The target is a bacterial response regulator receiver protein: MSEKQLILTVDTNHHNLKLLNKFLEKEGYQTISANSLEELDQILNQSLKIQLVLLDLTGFKSSIWERCEQIKNRQIPFLVISPRQNTVIQQASLAHGARSMLIKPLAIKQFLGLIKSFLKD

The starting design is a 90-residue minibinder: MYVLKVKGKEFEADTKEELLKVIQRELIRAKRNGEDILVAEISLDGIESASFKVKFKFEDGGLSVSVLEYNSDAFDDVFLELYFGMSVDD

Predicted structure:
């Protein structure tokens, strides 16, 4: 009897969240989503066993970094989705504890492989 | 067979990968016209269809795409691929 691994997806664009969550759920994961800092804070205040966080930082202001530090301090791996050319976001994400970057363009098979590499059996 | 309709023009593609390359070419054309939004329609075999709107930005070495609107879930796999993007350098 296995529990589905829980992935938190964070993006100000709700269409991105819908697409990503639907795909991840098809692949056997459970998802929970935050479309704002307020929703993210509410989720982080719950007793949920989140095993991975996927962040798209487009549209968030600098206060998102405090939440990244909170996720890091809980020992939850988080990955930041970024276009290749946004090296400032990439450097800042790693400095604030991102485990790795998901650099676009990224084939869906490669995306799944990266997700699996950061999740426990 | 996919058909993409953009501003009264039709483009055919036999595979999803070909369709994505056609969309990318139309985004490049739209950028050259000073646009940052593309409105289009996809159909598959004349049966499934969706209208969609994307916002896009070409930056050094890459293409960012946000799907703003669509009216059918039949092409979620295409929209997810657009979200993960294709490099202009490639």
């Amino acid at each position: 009897m296995s529990e589905k691994q829980l992935i938190l997806t964070v993006d100000t664009n709700h269409h991105n969240l819908k697409l990503l969550n639907k795909f991840l759920e098809k692949e056997g994961y459970q998802t929970i989503s935050a479309n704002s800092l307020e929703e993210l804070d509410q989720i982080l205040n719950q007793s949920l066993k989140i095993q991975l966080v996927l962040l798209d930082l487009t549209g968030f202001k600098s206060s998102i970094w405090e939440r990244c530090e909170q996720i890091k301090n809980r020992q939850i791996p988080f990955l930041v989705i970024s276009p290749r050319q946004n090296t400032v976001i990439q450097q800042a994400s790693l400095a604030h504890g991102a485990r790795s970057m998901l650099i676009k363009p990224l084939a869906i098979k490669q995306f799944l492989g990266l997700i699996k590499s950061f999740l426990k059996d | 067979m996919y058909v993409l309709k953009v501003k009264g023009k039709e483009f055919e593609a036999d595979t999803k990968e070909e369709l994505l390359k056609v969309i990318q070419r139309e985004l490049i054309r739209a950028k050259r016209n000073g646009e940052d939004i593309l409105v289009a329609e996809i159909s598959l075999d004349g049966i499934e269809s969706a209208s969609f709107k994307v916002k896009f930005k070409f930056e050094d070495g890459g293409l960012s795409v946000s799907v703003l609107e669509y009216n059918s879930d039949a092409f979620d796999d295409v929209f997810l691929e657009l979200y993960f993007g294709m490099s202009v350098d490639d």

The site has a hydrophobic middle, formed by the target's L19, F23, L106, I108 and F111, with charged residues such as K18, K22 and R84 around it. The binder lays its second helix across this surface, presenting F79, L80, Y83 and F84, and Y83 also hydrogen bonds to the target's D56 and K104. Alongside, the binder's fifth strand runs past the target's H15. Every structure here is computed, and every change in binding is a prediction rather than a measurement. Each candidate is built on the best design so far, the incumbent, and compared with it.

Binding with E69R is predicted to hold. This residue on the binder's fifth strand only grazes the target's H15, whether it is glutamate or arginine. Reversing the charge to so little effect suggests that the side chain is peripheral, and the starting design remains the incumbent.

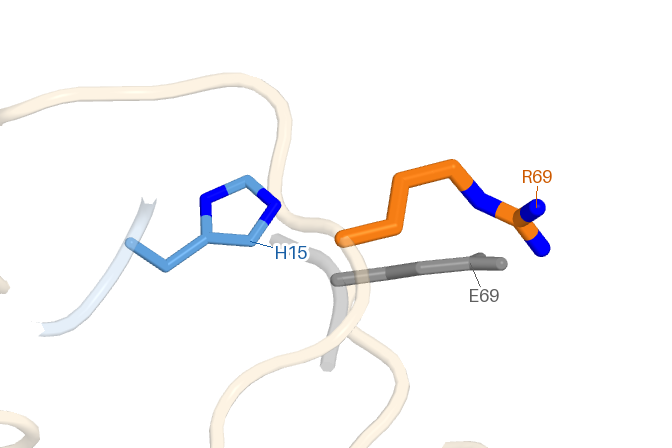
E69R beside the target's H15, with the old side chain in gray, the new one in orange and target residues in blue. Dashes in these pictures mark polar contacts in a single prediction; some don't hold up in repeat predictions, and the text doesn't count them.

If Y70F goes ahead, the incumbent is expected to be matched. The tyrosine, next along the strand, skims the target's H15, K18 and L19, while phenylalanine settles against H15 and L19. The closer contact brings no clear advantage, so the tyrosine stays.

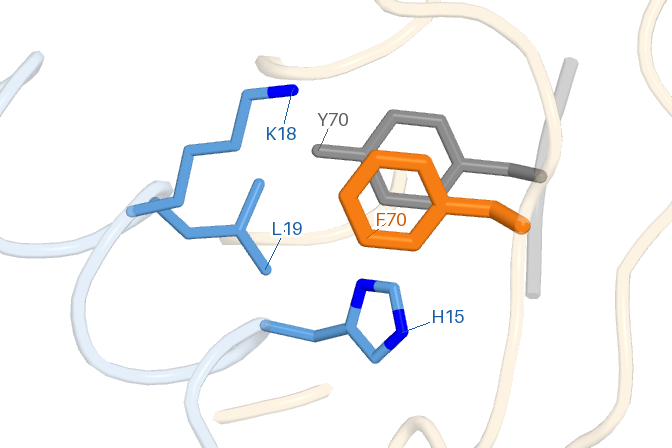
Y70F with the target's H15, K18 and L19.

After D73Q and L80Y together, the modelled binder holds the target far more loosely than the incumbent does. No reliable bound arrangement emerges, so there are no new contacts to inspect. The binder's D73, in a loop, had salt bridges to the target's K18 and K22, and its helical L80 sat among the target's L19, F23 and I108. Losing the charge could hurt, as could crowding that hydrophobic patch with a phenol, but the pair does not let us separate them.

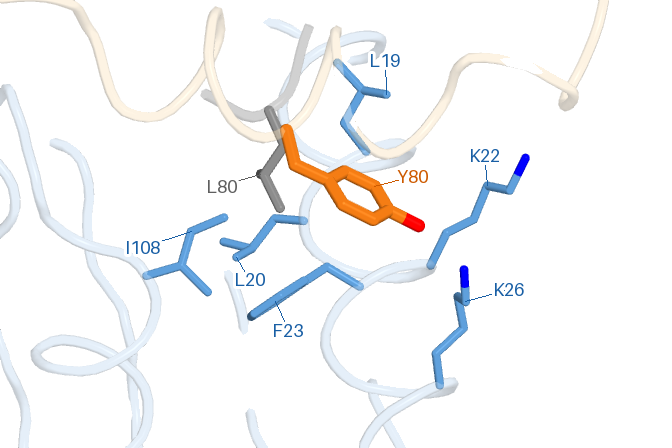
L80Y among target residues including L19, F23 and I108.

Predicted binding with F79L is about the same. Leucine rests against the target's L19 from the binder's helix just as phenylalanine did, so this contact apparently does not require a ring. The mutation is not kept.

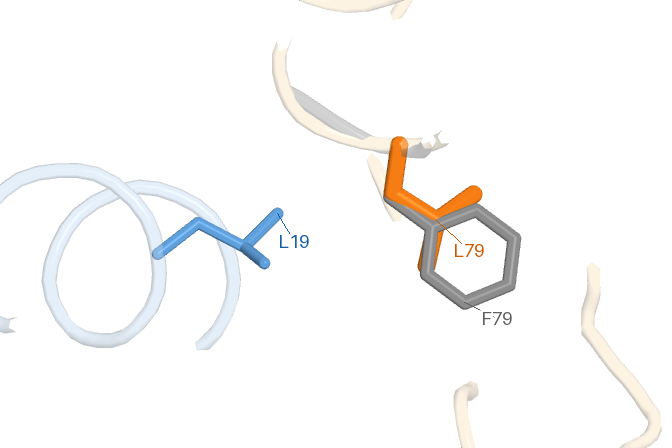
F79L next to the target's L19.

With E81K, the candidate is expected to draw level with the incumbent. Both side chains lean from the binder's helix onto the target's I108. That contact probably uses the methylene stalk they share, which would explain why the charge at the tip matters so little. The glutamate stays.

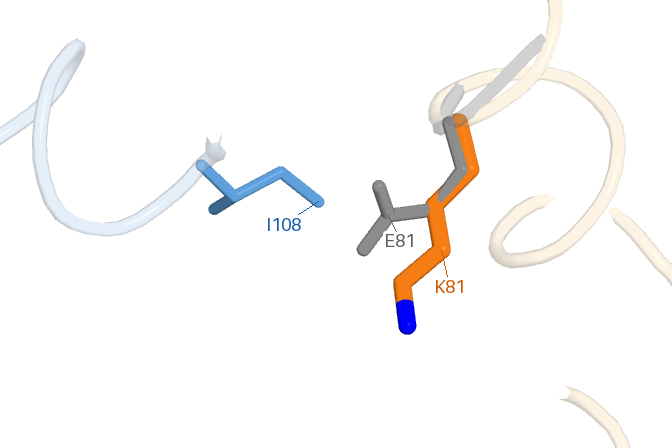
E81K against the target's I108.

After G62A, the binder is predicted to grip the target more tightly. The glycine, on the fifth strand, only brushed the target's Q85, whereas the alanine methyl meets the ring of its P105. Elsewhere, the binder's V67 gains a backbone hydrogen bond to the target's N13 and the binder's F84 reaches the target's I108, but both also appeared with E81K to no benefit. The small hydrophobic contact, perhaps with a less flexible backbone, is the likelier explanation. G62A enters the incumbent.

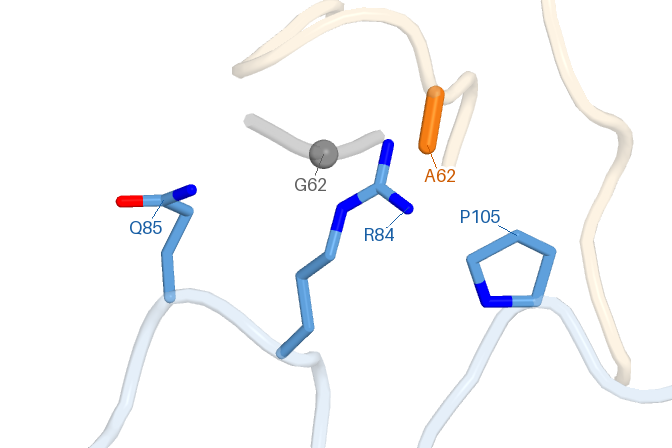
G62A near the target's R84, Q85 and P105.

Binding with G85L is predicted to worsen. The glycine, in the loop after the binder's helix, lies at the fringe of the target's P105, and leucine only skims P105, L106 and A107. Meanwhile the binder's E59, A62 and V67 lose their contacts with the target's Q85, P105 and N13, respectively. The added bulk seems to disturb the fit without finding a pocket, so the glycine is retained.

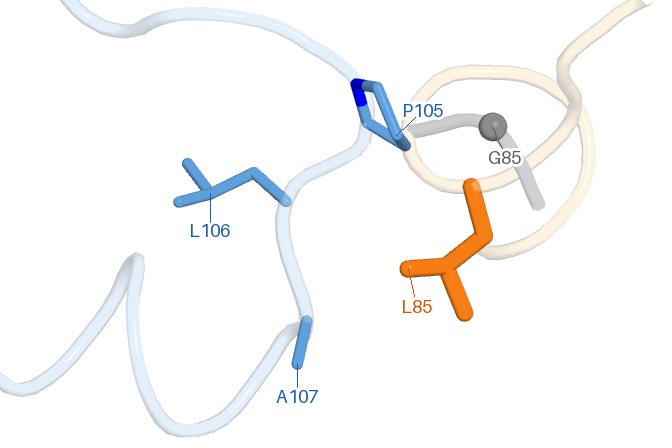
G85L alongside the target's P105, L106 and A107.

If E81F and F84Y are made together, the incumbent is expected to remain much the better binder. The binder's E81 lay against the target's I108, while its F84 nestled among the target's L106, I108 and F111 and shared a backbone hydrogen bond with L106. The double mutant cannot be placed on the target with any confidence, and this candidate alone cannot tell us which mutation is responsible.

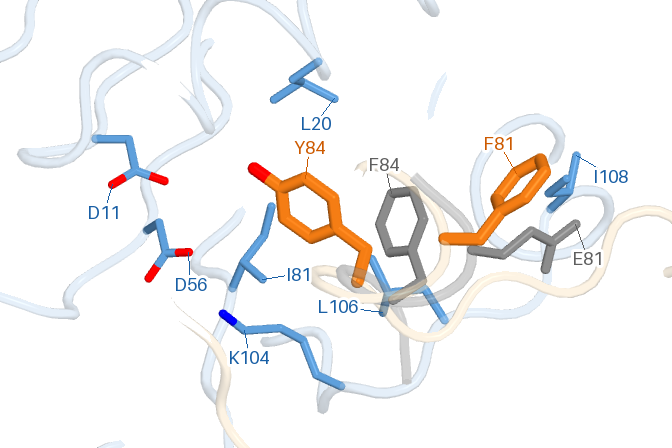
F84Y and E81F with target residues including L20, K104, L106 and I108.

After Y70T, the modelled hold on the target is firmer. In the incumbent, the tyrosine lies against the target's H15, which threonine hardly reaches. The binder also loses the contact from A62 to the target's P105 and a hydrogen bond from S66 to the target's N13, so the contacts do not explain the gain. One possibility is that threonine, being beta-branched, suits the strand better than either aromatic residue. Y70T is carried forward.

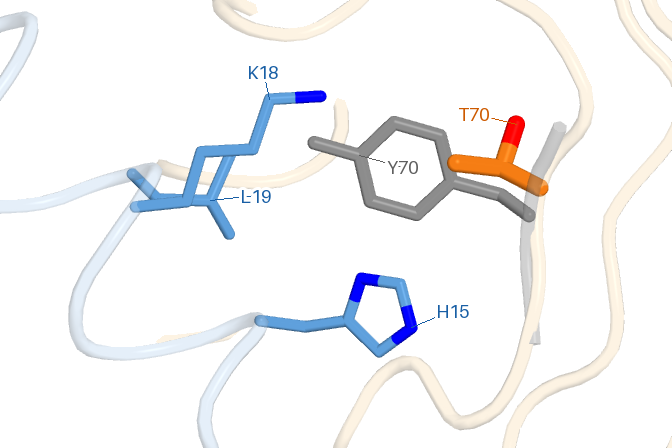
Y70T with the target's H15, K18 and L19.

Binding with S64I is predicted to improve. Serine, on the same strand, made only glancing contact with the target's P83 and Q85. Isoleucine fits against the target's P83 and K104, whose ring and long aliphatic stalk offer nonpolar surface. Nearby, the binder's E59 and D60 gain backbone hydrogen bonds to the target's Q85 and R84, and the binder's A62 returns to the target's P105. Filling this space appears to seat the whole segment better, and S64I joins the incumbent.

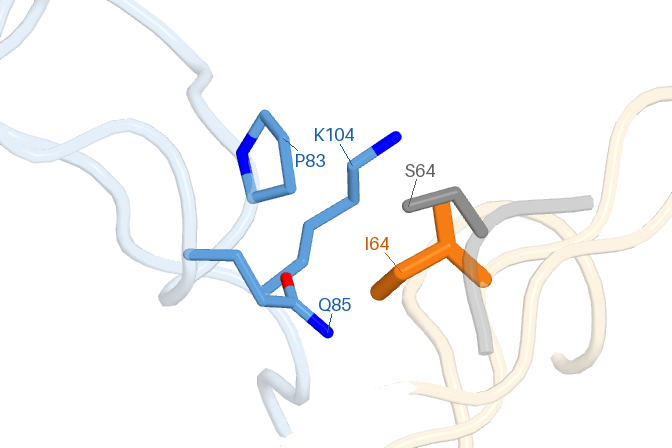
S64I with the target's P83, Q85 and K104.

With D89N, the candidate is expected to be an even match for the incumbent. Neither aspartate nor asparagine in the binder's tail keeps up any contact with the target, which fits the lack of effect. The incumbent is unchanged.

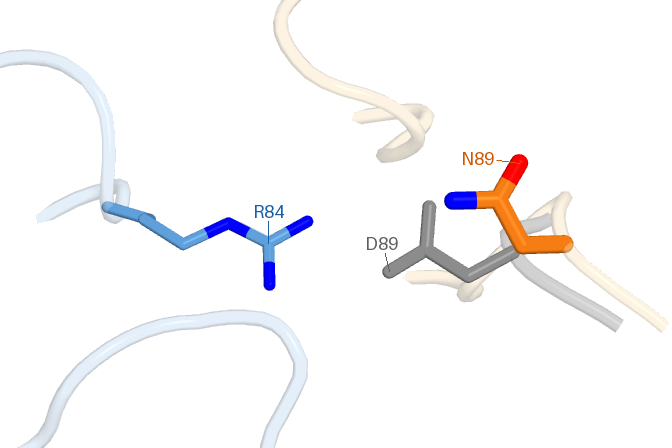
D89N and the target's R84.

After S87D and D89N together, the binder is predicted to hold on more tightly. The binder's loop residue S87, which hydrogen bonded to the target's R84 in the starting design, by now only brushes the target's P105. Aspartate forms a salt bridge with R84 and sits against P105, while the binder's N89 still has no lasting partner. Since D89N alone made no clear difference, the new charge pair is the probable source of the gain. Both mutations are carried forward.

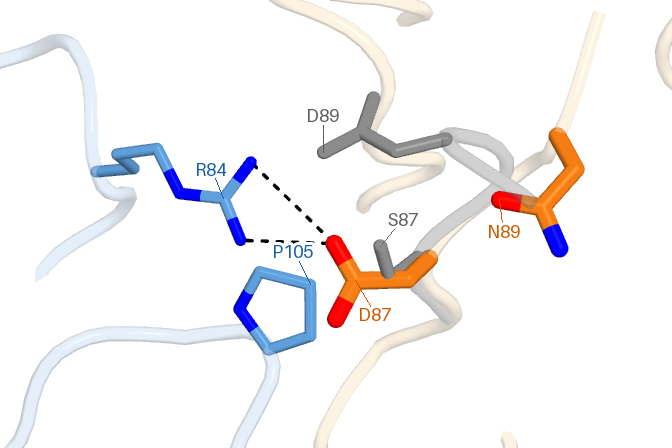
S87D and D89N with the target's R84 and P105.

Computed binding with T70F worsens. The ring again covers the target's H15 and L19, more than threonine manages, but the binder's V67 loses its own contact with H15. Phenylalanine was level with tyrosine and both trail threonine, which suggests that a small, strand-favoring residue is worth more here than extra contact. T70 stays.

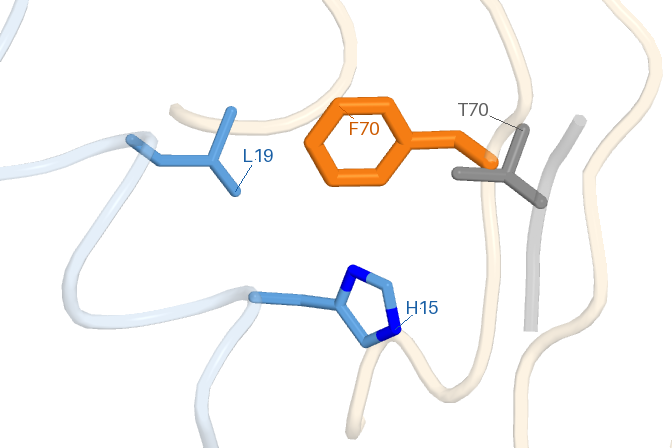
T70F against the target's H15 and L19.

If D76I goes ahead, the incumbent is expected to be the better binder. From the binder's helix, the aspartate forms salt bridges with the target's K18 and K22 while lying against L19 and K22. Isoleucine preserves the nonpolar contacts but cannot pair with either lysine. The binder's D73 picks up a salt bridge to K22, apparently too little to compensate, and its I64 slips off the target's P83. The aspartate is kept.

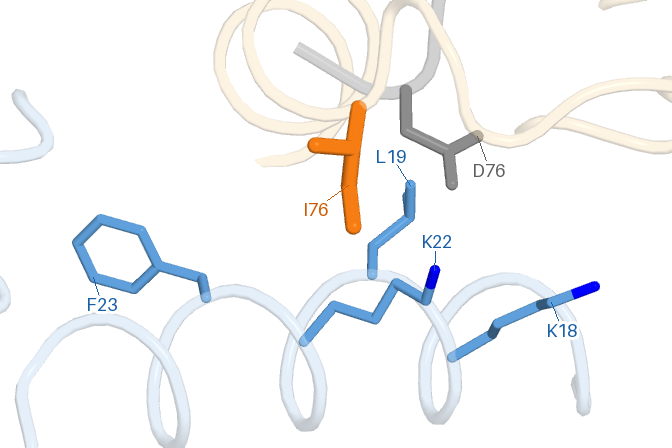
D76I among the target's K18, L19, K22 and F23.

After L68N, the predicted grip is far looser. The binder's L68 contributed a backbone hydrogen bond to the target's H15; with asparagine, that gives way to a faint contact with the target's N13. The binder's V67, I64 and Y83 also lose contacts with the target's N13, K104 and L20, respectively. Asparagine has the same backbone atoms to offer, so I infer that the leucine side chain helps hold the strand in position. The leucine stays.

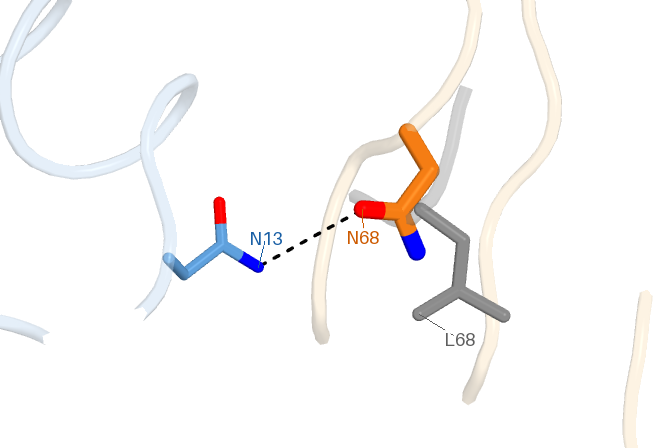
L68N near the target's N13.

Binding with I64P is predicted to fall sharply. Proline scarcely reaches the target's P83 and K104, where isoleucine fitted closely, and the binder's E59, D60 and A62 lose contacts with the target's Q85, R84 and P105. Proline lacks a backbone NH and fits poorly in strands, so it probably distorts the segment as well as leaving the space unfilled. The mutation is dropped.

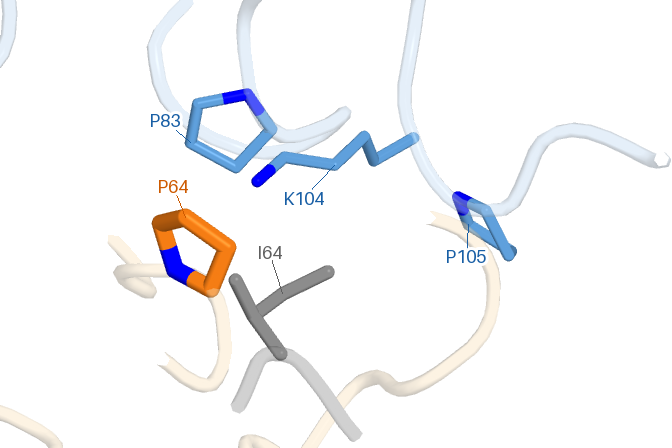
I64P with the target's P83, K104 and P105.

With F84I, the candidate is expected to fall far behind the incumbent. The binder's phenylalanine now spans the target's L20, L106, I108 and F111. Isoleucine keeps the backbone hydrogen bond to L106, but its side chain reaches only I108 and F111, and the binder's E59, D60 and A62 again lose contacts. Hydrophobicity alone seems insufficient without the reach and flat shape of the ring, so F84 stays.

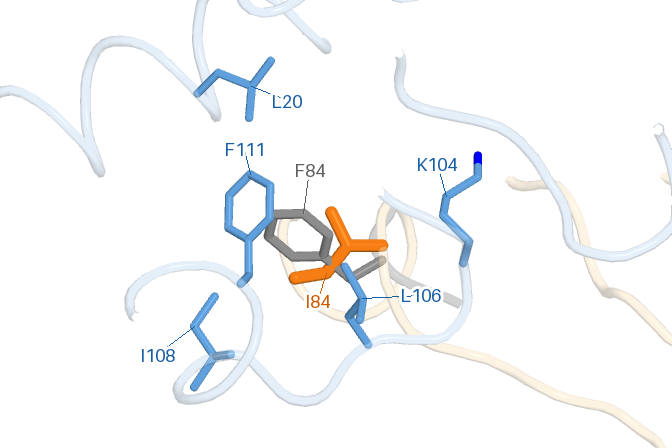
F84I among the target's L20, K104, L106, I108 and F111.

After F84Y on its own, the modelled binder holds the target far more loosely. Tyrosine retains the backbone bond and the contacts with the target's L106, I108 and F111, but loses L20. The binder's L80 and E81 also come away from the target's I108, and its I64 from the target's P83. The hydroxyl probably has neither room nor a partner in this nonpolar pocket. The mutation is not kept, and it may have been enough to account for the earlier result with E81F.

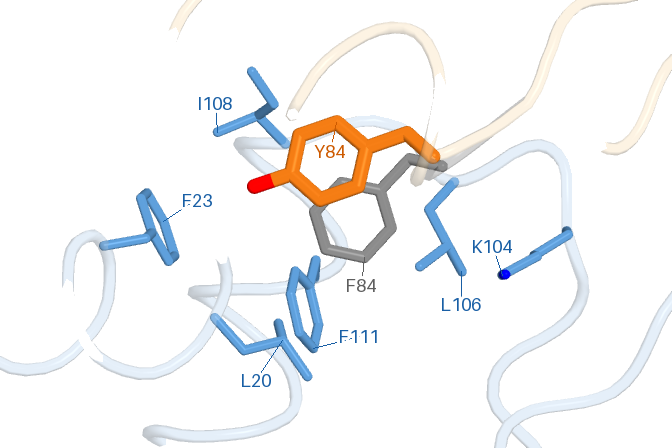
F84Y among the target's L20, F23, K104, L106, I108 and F111.

The best design overall carries G62A, S64I, Y70T, S87D and D89N. It is predicted to bind far better than the starting design, with a confidently modelled interface.

Its sequence is: MYVLKVKGKEFEADTKEELLKVIQRELIRAKRNGEDILVAEISLDGIESASFKVKFKFEDGALIVSVLETNSDAFDDVFLELYFGMDVND

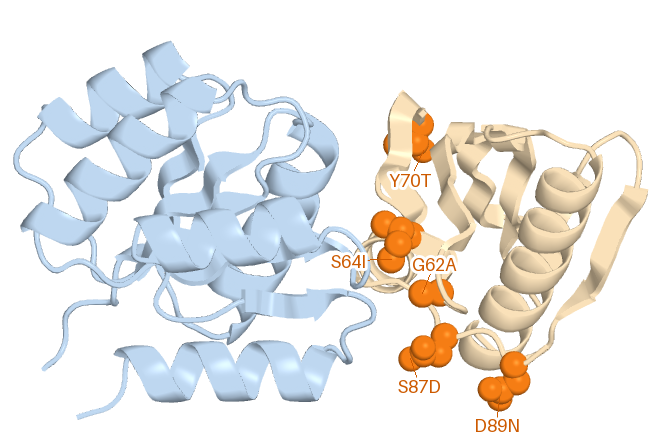
The final complex, with the target in pale blue, the binder in pale orange and the side chains that differ from the start as orange spheres.

The predictions favor a binder that fits the target's hydrophobic middle closely. At binder position 84 that means phenylalanine, with both isoleucine and tyrosine costly. L80 and Y83 complete the core in the models, though neither was varied alone, while position 79 accepts leucine and position 81 accepts either charge. Along the binder's fifth strand, the favored residues are alanine at 62, isoleucine at 64 against the target's P83 and K104, leucine at 68 and threonine at 70. At the rim, the predictions favor aspartate at binder positions 76 and 87, facing the target's K18 and K22 on one side and R84 on the other. They argue against proline at 64, asparagine at 68, an aromatic ring at 70, a hydrophobic replacement for the charge at 76 and a bulky residue in place of the binder's G85.